The target is an N-acetyltransferase domain-containing protein, possibly represented here by just one domain. Its binding site spans helices, strands and loops, and mixes aromatic and aliphatic side chains with charged ones. The binder is a helical miniprotein of 75 residues.

Target sequence: MVVALQRVPESEKEILRNLYALYLHDLSKFTANIKIGADGFFEYEDLHMLWKNDGITPYFIKMNHSIVGFLLLLERPFLKKENDFGINDIFILNQYKGKGIGKQVIENLLEEKRGQYFVIELIKNVPAVTFWKKVYRELNIKFDERKQIIDDEECLVQTFKI

Starting binder: SEELRKLLEAIEGAENLEEVREIESALLRVVRKEKGNSIFLRIAYFAIITISDEDMLPEFVEEVKEIIESAIEEE

Backbone model:
Amino acid sequence: MVVALQRVPESEKEILRNLYALYLHDLSKFTANIKIGADGFFEYEDLHMLWKNDGITPYFIKMNHSIVGFLLLLERPFLKKENDFGINDIFILNQYKGKGIGKQVIENLLEEKRGQYFVIELIKNVPAVTFWKKVYRELNIKFDERKQIIDDEECLVQTFKI
Amino acid sequence: SEELRKLLEAIEGAENLEEVREIESALLRVVRKEKGNSIFLRIAYFAIITISDEDMLPEFVEEVKEIIESAIEEE
């Protein structure tokens, strides 16, 4: 099983847009702040901004050359203070969940990109909270955690150093 | 409108993250109306403001100003 991150070129933006539609629909279970657009799509209208800013990097997650999800990484020079990286989004297609792909992707990323990380999770998104706690435990990562209200939603803000 | 003009003045005068956080709900309402879901403002910049990356404030203010100014001009 080969799990890899591949940068999403702007020419494949529409593939990423389709994956974000699935992800945003899933997230809408946990917050009213994500609404379907007037045209009937869950989408970011400004998705092109991911290619307009150095330090914002979308990746496809691939398994044996097939796209199985995506990851959005924030890094320098977009980040400017103590955090070197932020894992903004990680999404695995339902057919590929429960196979250890998400953990393997994170492990590979952390081995290659050393530094201080932040992750923010909606508290109501129990699957995401459970995923990250399992990752921290299995990789022996010490992390700091605080609760914070963001956009009227309770979130966990987690930081760790690799 | 008068509400949009007040919001524009508030963001233009913001000197720190706390002042931005005080008007956050109103800013998000305008952004949702004008741009729908915005990855640049909603996830990337608001996440940064949450972790207190204050050096992002000028870029955030400029982007939000353009959105509010556009909303005012649409009448």

Every structure and binding effect described here is computed, and none is measured. Each candidate is built on the working design, the best so far, and compared with it. Mutations always belong to the binder.

The first candidate carries I43Y, and binding is expected to decrease relative to the starting design. I43, in the binder's third helix, only grazes target N88. Tyrosine may be too bulky or polar for this spot, but the variant has no reliable pose in which to check.

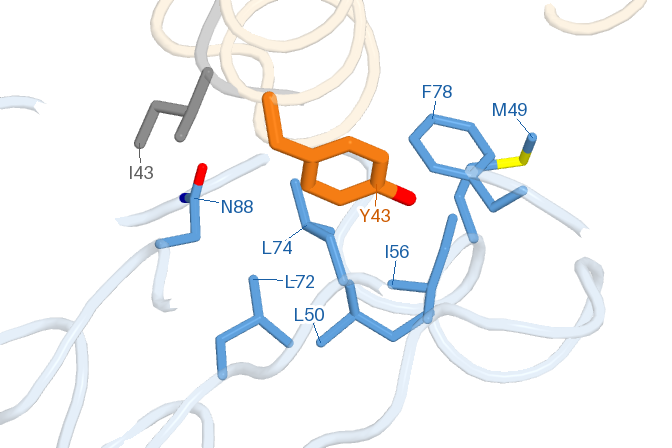
I43Y near target I56, L72, L74, F78 and N88, with the old side chain in gray, the new one in orange and target residues in blue. Each close-up shows one of several predicted models, with close polar atoms joined by dashes; the text goes by what most predictions agree on, which may be fewer bonds.

Consider R32M with I39V, a pair predicted to worsen binding greatly. Binder R32, in the second helix, forms a salt bridge with target D151, while binder I39, in the third, rests against target Y20, Y44, D46 and L50. Methionine removes the charge and valine shrinks the hydrophobic side chain. Either could matter, and the modelled placement is too uncertain to say more.

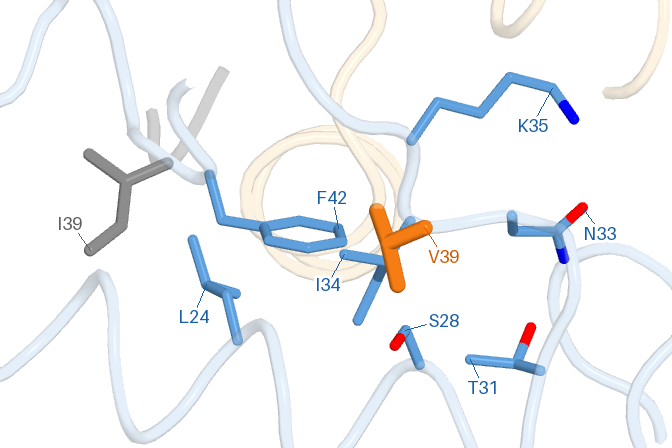
I39V, with the variant laid onto the earlier design's pose, alongside target N33, I34, K35 and F42.

Introducing S38H and M56F is expected to lower binding. The binder's loop residue S38 hydrogen-bonds to target D46, and its M56, in the fourth helix, lies against target F78 and K80. Both become rigid rings that might fit poorly, though no dependable pose emerges and the effects cannot be separated.

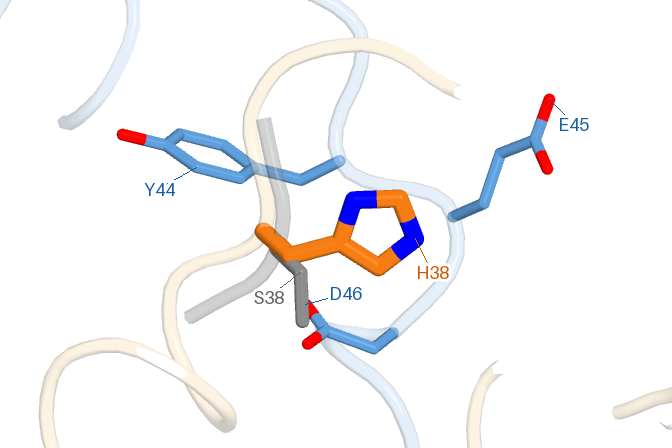
S38H beside target Y44, E45 and D46.

With I39L in place, the binder is predicted to outperform the working design. Leucine keeps the contacts with target Y20, Y44 and L50 and the backbone hydrogen bond to target D46, and also reaches target L72. Moving the branch one carbon outward seems to suit this hydrophobic pocket. Nearby, binder F40 gains target I56 and binder F46 gains target N88, although binder E24 and L28 let go of target D151. I39L joins the working design.

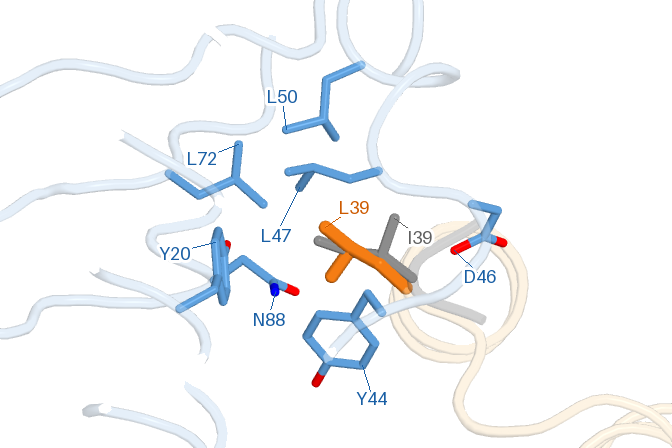
I39L among target Y20, Y44, D46, L50 and L72.

In our computational screen, F46H is predicted to weaken binding. Binder F46, in the third helix, sits against target N88, I120 and I150. Histidine hydrogen-bonds to N88 and touches target F118 and I120, but loses I150, while binder R32 loses contacts with target N33 and K35. In this setting, the new hydrogen bond may not repay those losses.

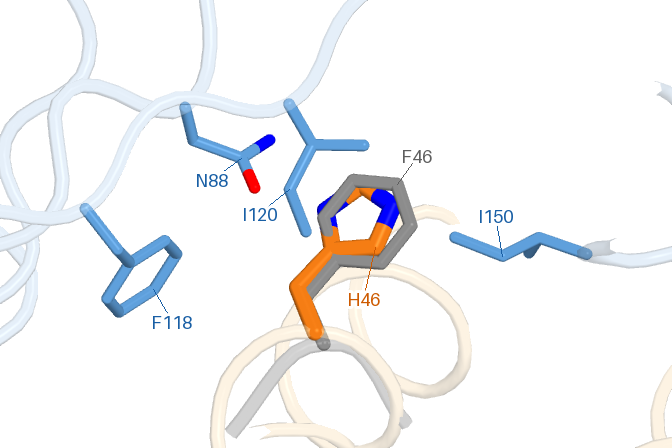
F46H with target N88, F118, I120 and I150.

With A47K, the binder may well bind far more avidly, according to the prediction. The alanine, in the third helix, touches only target F78. Lysine lies along both F78 and L79 of that target loop and hydrogen-bonds to the F78 backbone, while binder I51 picks up target K80. Lysine's two parts probably both help, the hydrocarbon stem covering greasy side chains and the amine finding a carbonyl. A47K is carried forward.

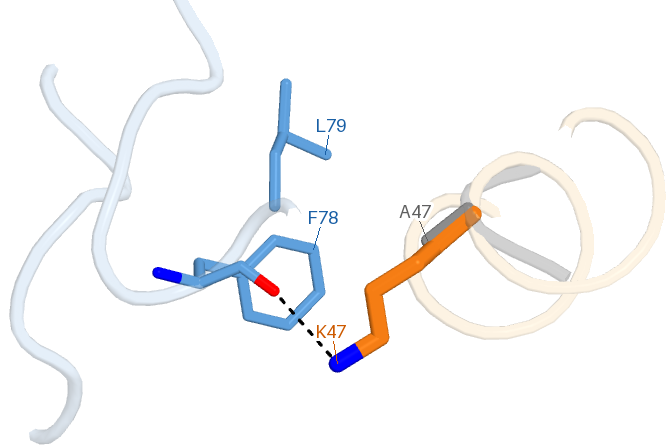
A47K beside target F78 and L79.

Once K33R is made, binding is expected to fall far below that of the working design. Neither side chain at this second-helix position holds a stable contact with the target, and the charge is unchanged. Binder R32 loses target K35, and binder L39 loses target Y20 and L72, but the contacts do not reveal how so mild a swap causes this.

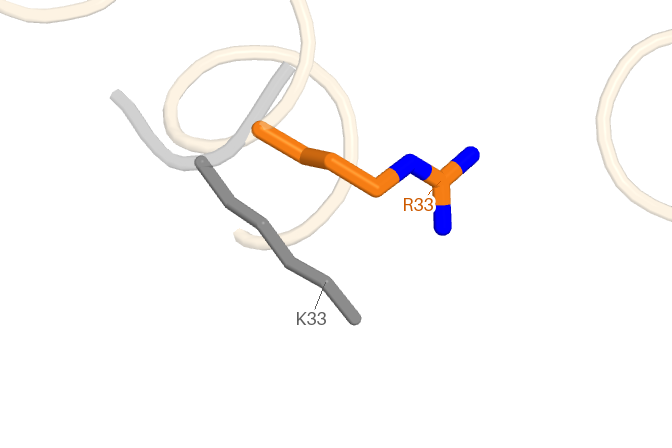
K33R, with no target residue close enough to be drawn.

Consider Y45K with F46H, which together tend to worsen predicted binding. In the third helix, binder K45 touches target I150 as the tyrosine did, and binder H46 again hydrogen-bonds to target N88 while giving up I150. Elsewhere, binder T50 loses its hydrogen bond to target N83. Replacing neighboring aromatic rings with more polar groups may cover I150 less well, though neither mutation can be blamed alone.

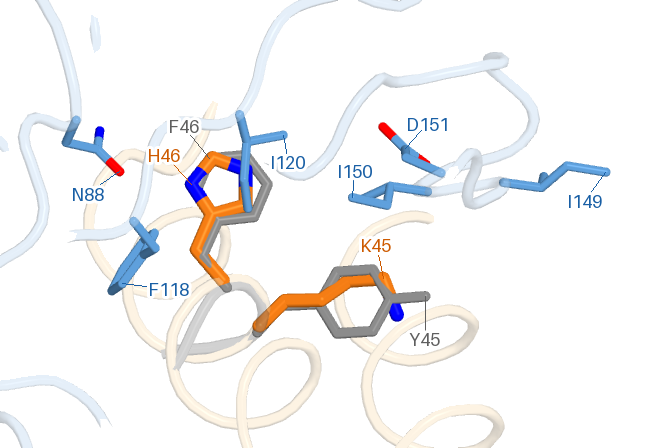
Y45K and F46H near target N88, F118, I120 and I150.

Introducing A44V with F46H is predicted to raise binding. Binder A44, in the third helix, hardly reaches target F78, whereas valine settles against the ring. Binder H46 hydrogen-bonds to target N88 and touches target I120. Better hydrophobic contact with F78 is a plausible explanation, given how histidine fared earlier. However, A44V is never tested alone, and the lone F46H test came before A47K, so the credit belongs to the pair. Both enter the working design.

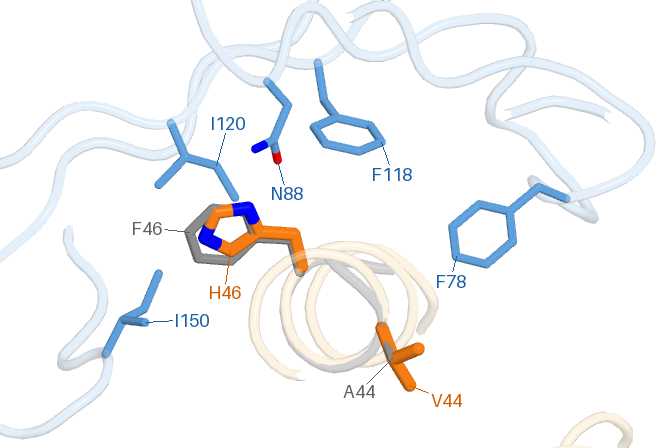
A44V and F46H with target F78, N88, I120 and I150.

With L39F and D55L in place, the binder is predicted to underperform the working design by a wide margin. Binder F39 has the same partners as the leucine. Binder D55, in the fourth helix, only brushes target K81, and its replacement has no lasting contact. Binder F40 also loses target I56. The ring may crowd its pocket, or the lost negative charge may matter near the target's lysines, but the contacts do not settle it.

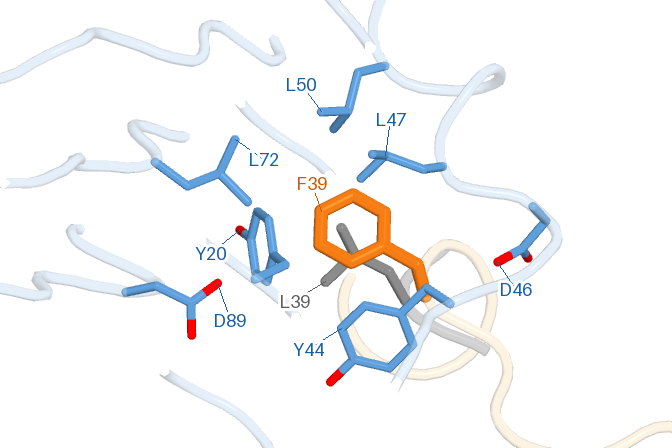
L39F among target Y20, Y44, L50 and L72.

The calculations predict that I49Y weakens binding sharply. At this third-helix position, tyrosine preserves the backbone hydrogen bond to target R146 and the contact with target I150, and adds target Q148. Yet binder V44 loses target F78, and binder N37 loses its backbone pairing with target E45. Accommodating the ring may disturb the fit farther along the interface.

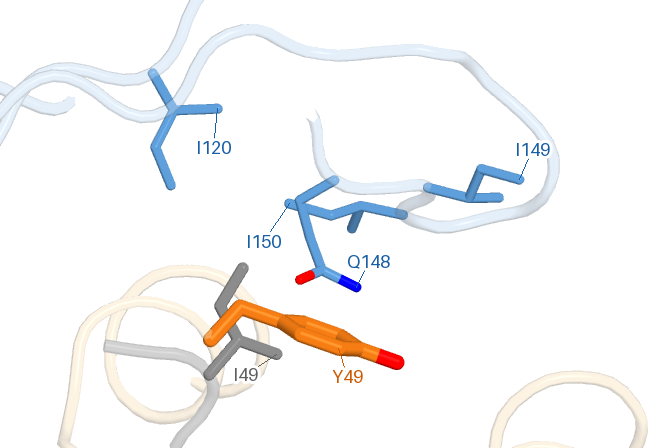
I49Y near target I120, Q148, I149 and I150.

With E63K, the modelled binder may well bind much less avidly. Binder E63, in the fourth helix, has only a marginal contact with target F78, and lysine has no persistent one. Binder L39 also loses target Y20 and L72. The charge reversal could be unwelcome near the loop bearing target K80 and K81, but no direct contact explains the size of the drop.

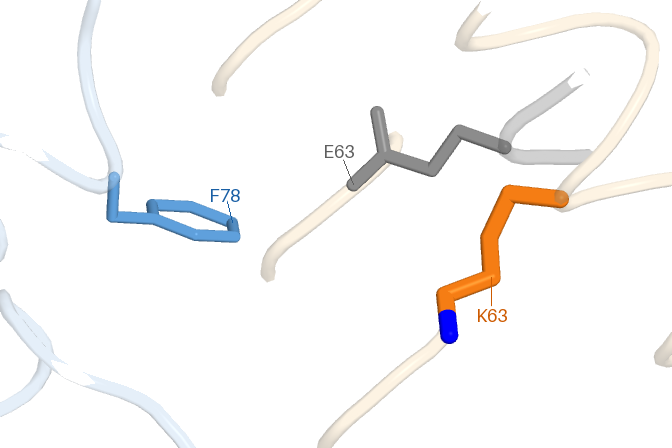
E63K near target F78.

Once D53N is made, binding is expected to stay about level with the working design. The aspartate, in the loop after the binder's third helix, forms a salt bridge with target K81, which the neutral asparagine scarcely touches. That bridge apparently contributes little, as is common for charge pairs exposed to water. The working design keeps D53.

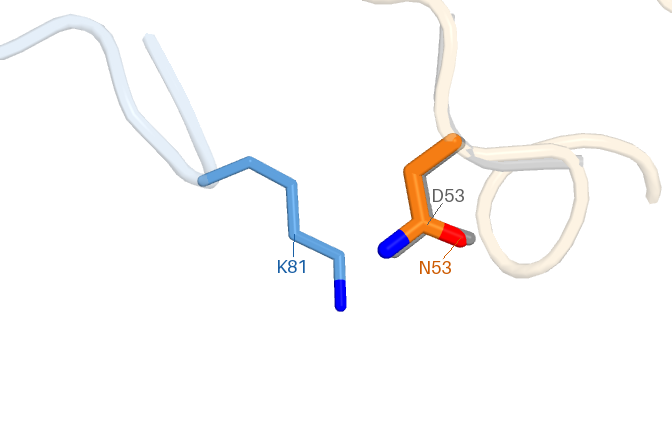
D53N beside target K81.

Consider G36P, which is predicted to worsen binding. The glycine, in the loop before the binder's third helix, sits just within reach of target E45, while proline leans on target K35. The neighboring binder N37 loses its backbone pairing with E45, and binder V44 loses target F78. Proline's restricted backbone may deny this loop a shape that glycine allows.

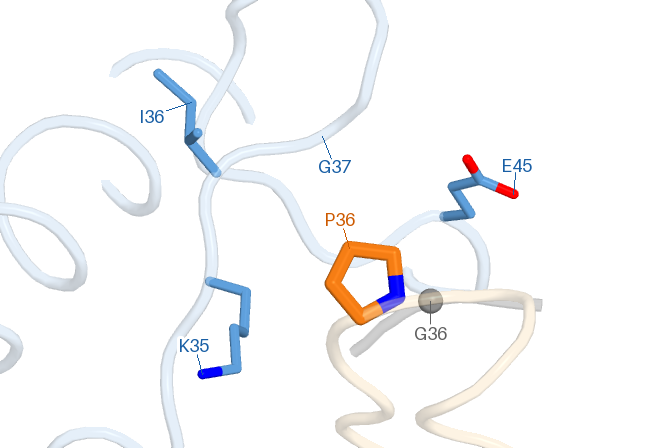
G36P near target K35, I36, G37 and E45.

Introducing T50Y is expected to lower binding substantially. Binder T50, at the end of the third helix, hydrogen-bonds to target N83 and rests on target F118. Tyrosine trades these for target Q148 and I150, and the binder shifts, with its L39 losing target Y20 and L72. The ring seems too large for the spot that threonine occupies.

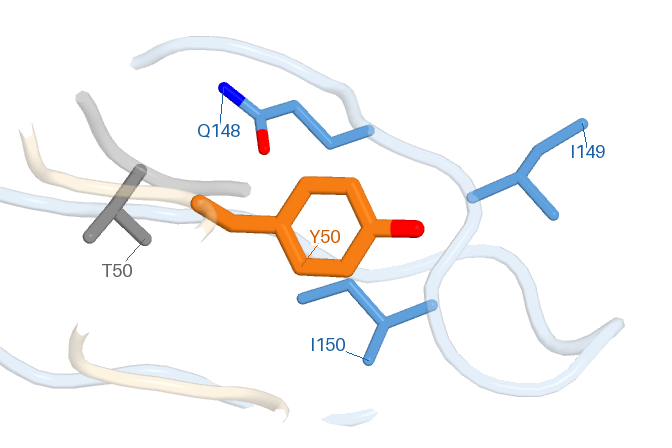
T50Y near target Q148, I149 and I150, with the old binder laid onto the new pose.

With N37D in place, the binder is predicted to roughly match the working design. The binder's loop residue N37 hydrogen-bonds to the backbone of target K35, E43 and E45 and lies against target Y44. Aspartate keeps only the Y44 contact, and binder L39 loses target L72. The contacts do not explain why this costs so little, though they suggest those hydrogen bonds are dispensable. N37 stays.

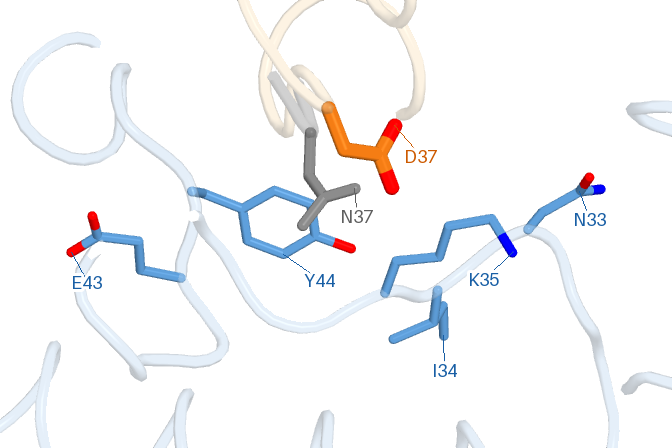
N37D among target N33, I34, K35, E43 and Y44.

In our screen, N37E with R42T is predicted to weaken binding severely. Binder E37, like the aspartate before it, retains only target Y44. In the third helix, threonine abolishes the salt bridge from binder R42 to target D151. Since an acid was tolerated at binder position 37, the lost bridge is a reasonable suspect, but glutamate is longer and neither mutation is isolated.

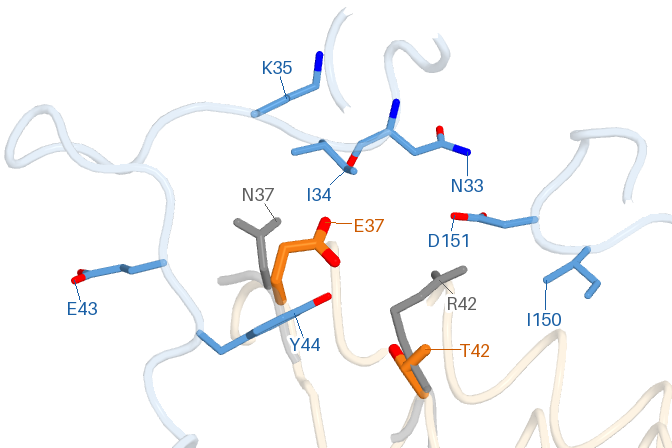
N37E and R42T with target K35, E43, Y44 and D151.

With S38H on its own, the prediction is that the binder may well bind far less avidly. Histidine still hydrogen-bonds to target D46 and now presses against it too. Meanwhile, binder R42 switches from target D151 to D89, and binder V44 loses target F78. Serine's small size seems to matter here as well as its hydrogen bond, which also fits the earlier candidate containing S38H.

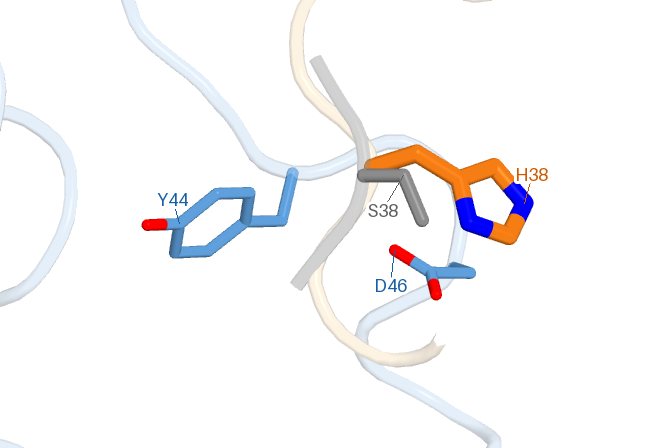
S38H beside target Y44 and D46.

Once V44F is made, binding is expected to drop far below that of the working design. Phenylalanine touches target F78 just as valine does, but binder F40 loses target N53, binder N37 loses its pairing with target E45, and binder R42 again trades target D151 for D89. There appears to be room beside F78 for valine, whereas a ring unsettles the surrounding contacts.

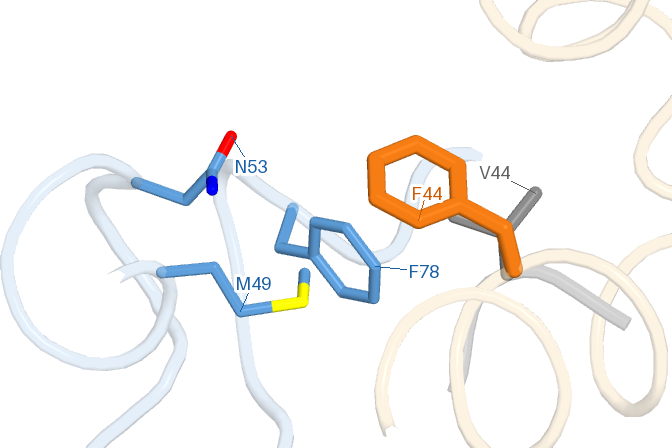
V44F near target M49, N53 and F78.

The best design overall therefore carries I39L, A44V, F46H and A47K. It is predicted to bind far better than the starting design, and its interface is modelled with confidence.

Final binder: SEELRKLLEAIEGAENLEEVREIESALLRVVRKEKGNSLFLRIVYHKIITISDEDMLPEFVEEVKEIIESAIEEE

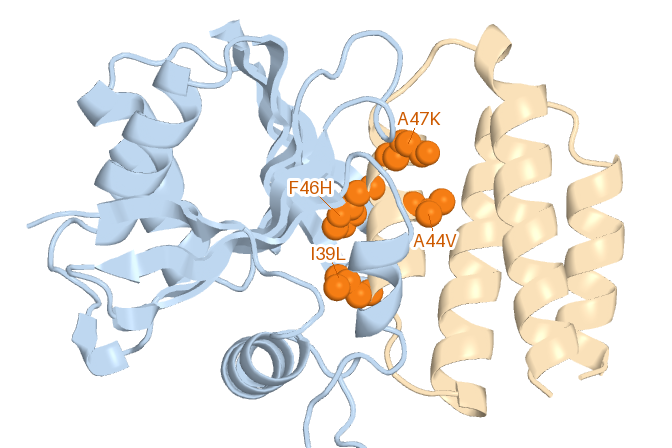
The final complex, with the target in pale blue, the binder in pale orange and the side chains that differ from the start as orange spheres.

For this target, the predictions favor an interface carried by the binder's third helix and the loop leading into it. Binder position 39 does best with leucine, in the pocket of target Y20, Y44, L50 and L72. Around target F78, the favored binder residues are isoleucine at 43, a compact hydrophobe such as valine at 44, and lysine at 47, which combines nonpolar contact with a hydrogen bond to the target backbone. Histidine at binder position 46 offers a hydrogen bond to target N88, but it comes out ahead only alongside V44 and K47.

The predictions also favor keeping small polar side chains at binder positions 38 and 50, facing target D46 and N83, along with glycine at 36 and isoleucine at 49. Binder R32 and R42 complement target D151 and look worth keeping, though neither is mutated alone. Binder positions 37 and 53 tolerate a swap between asparagine and aspartate.

The main thing to avoid is extra bulk: rings introduced at binder positions 38, 43, 44, 49 and 50 each lower predicted binding, even where they add contacts. Proline at binder position 36 is also disfavored, and the predicted losses with K33R and E63K warn against treating residues with little target contact as free to change.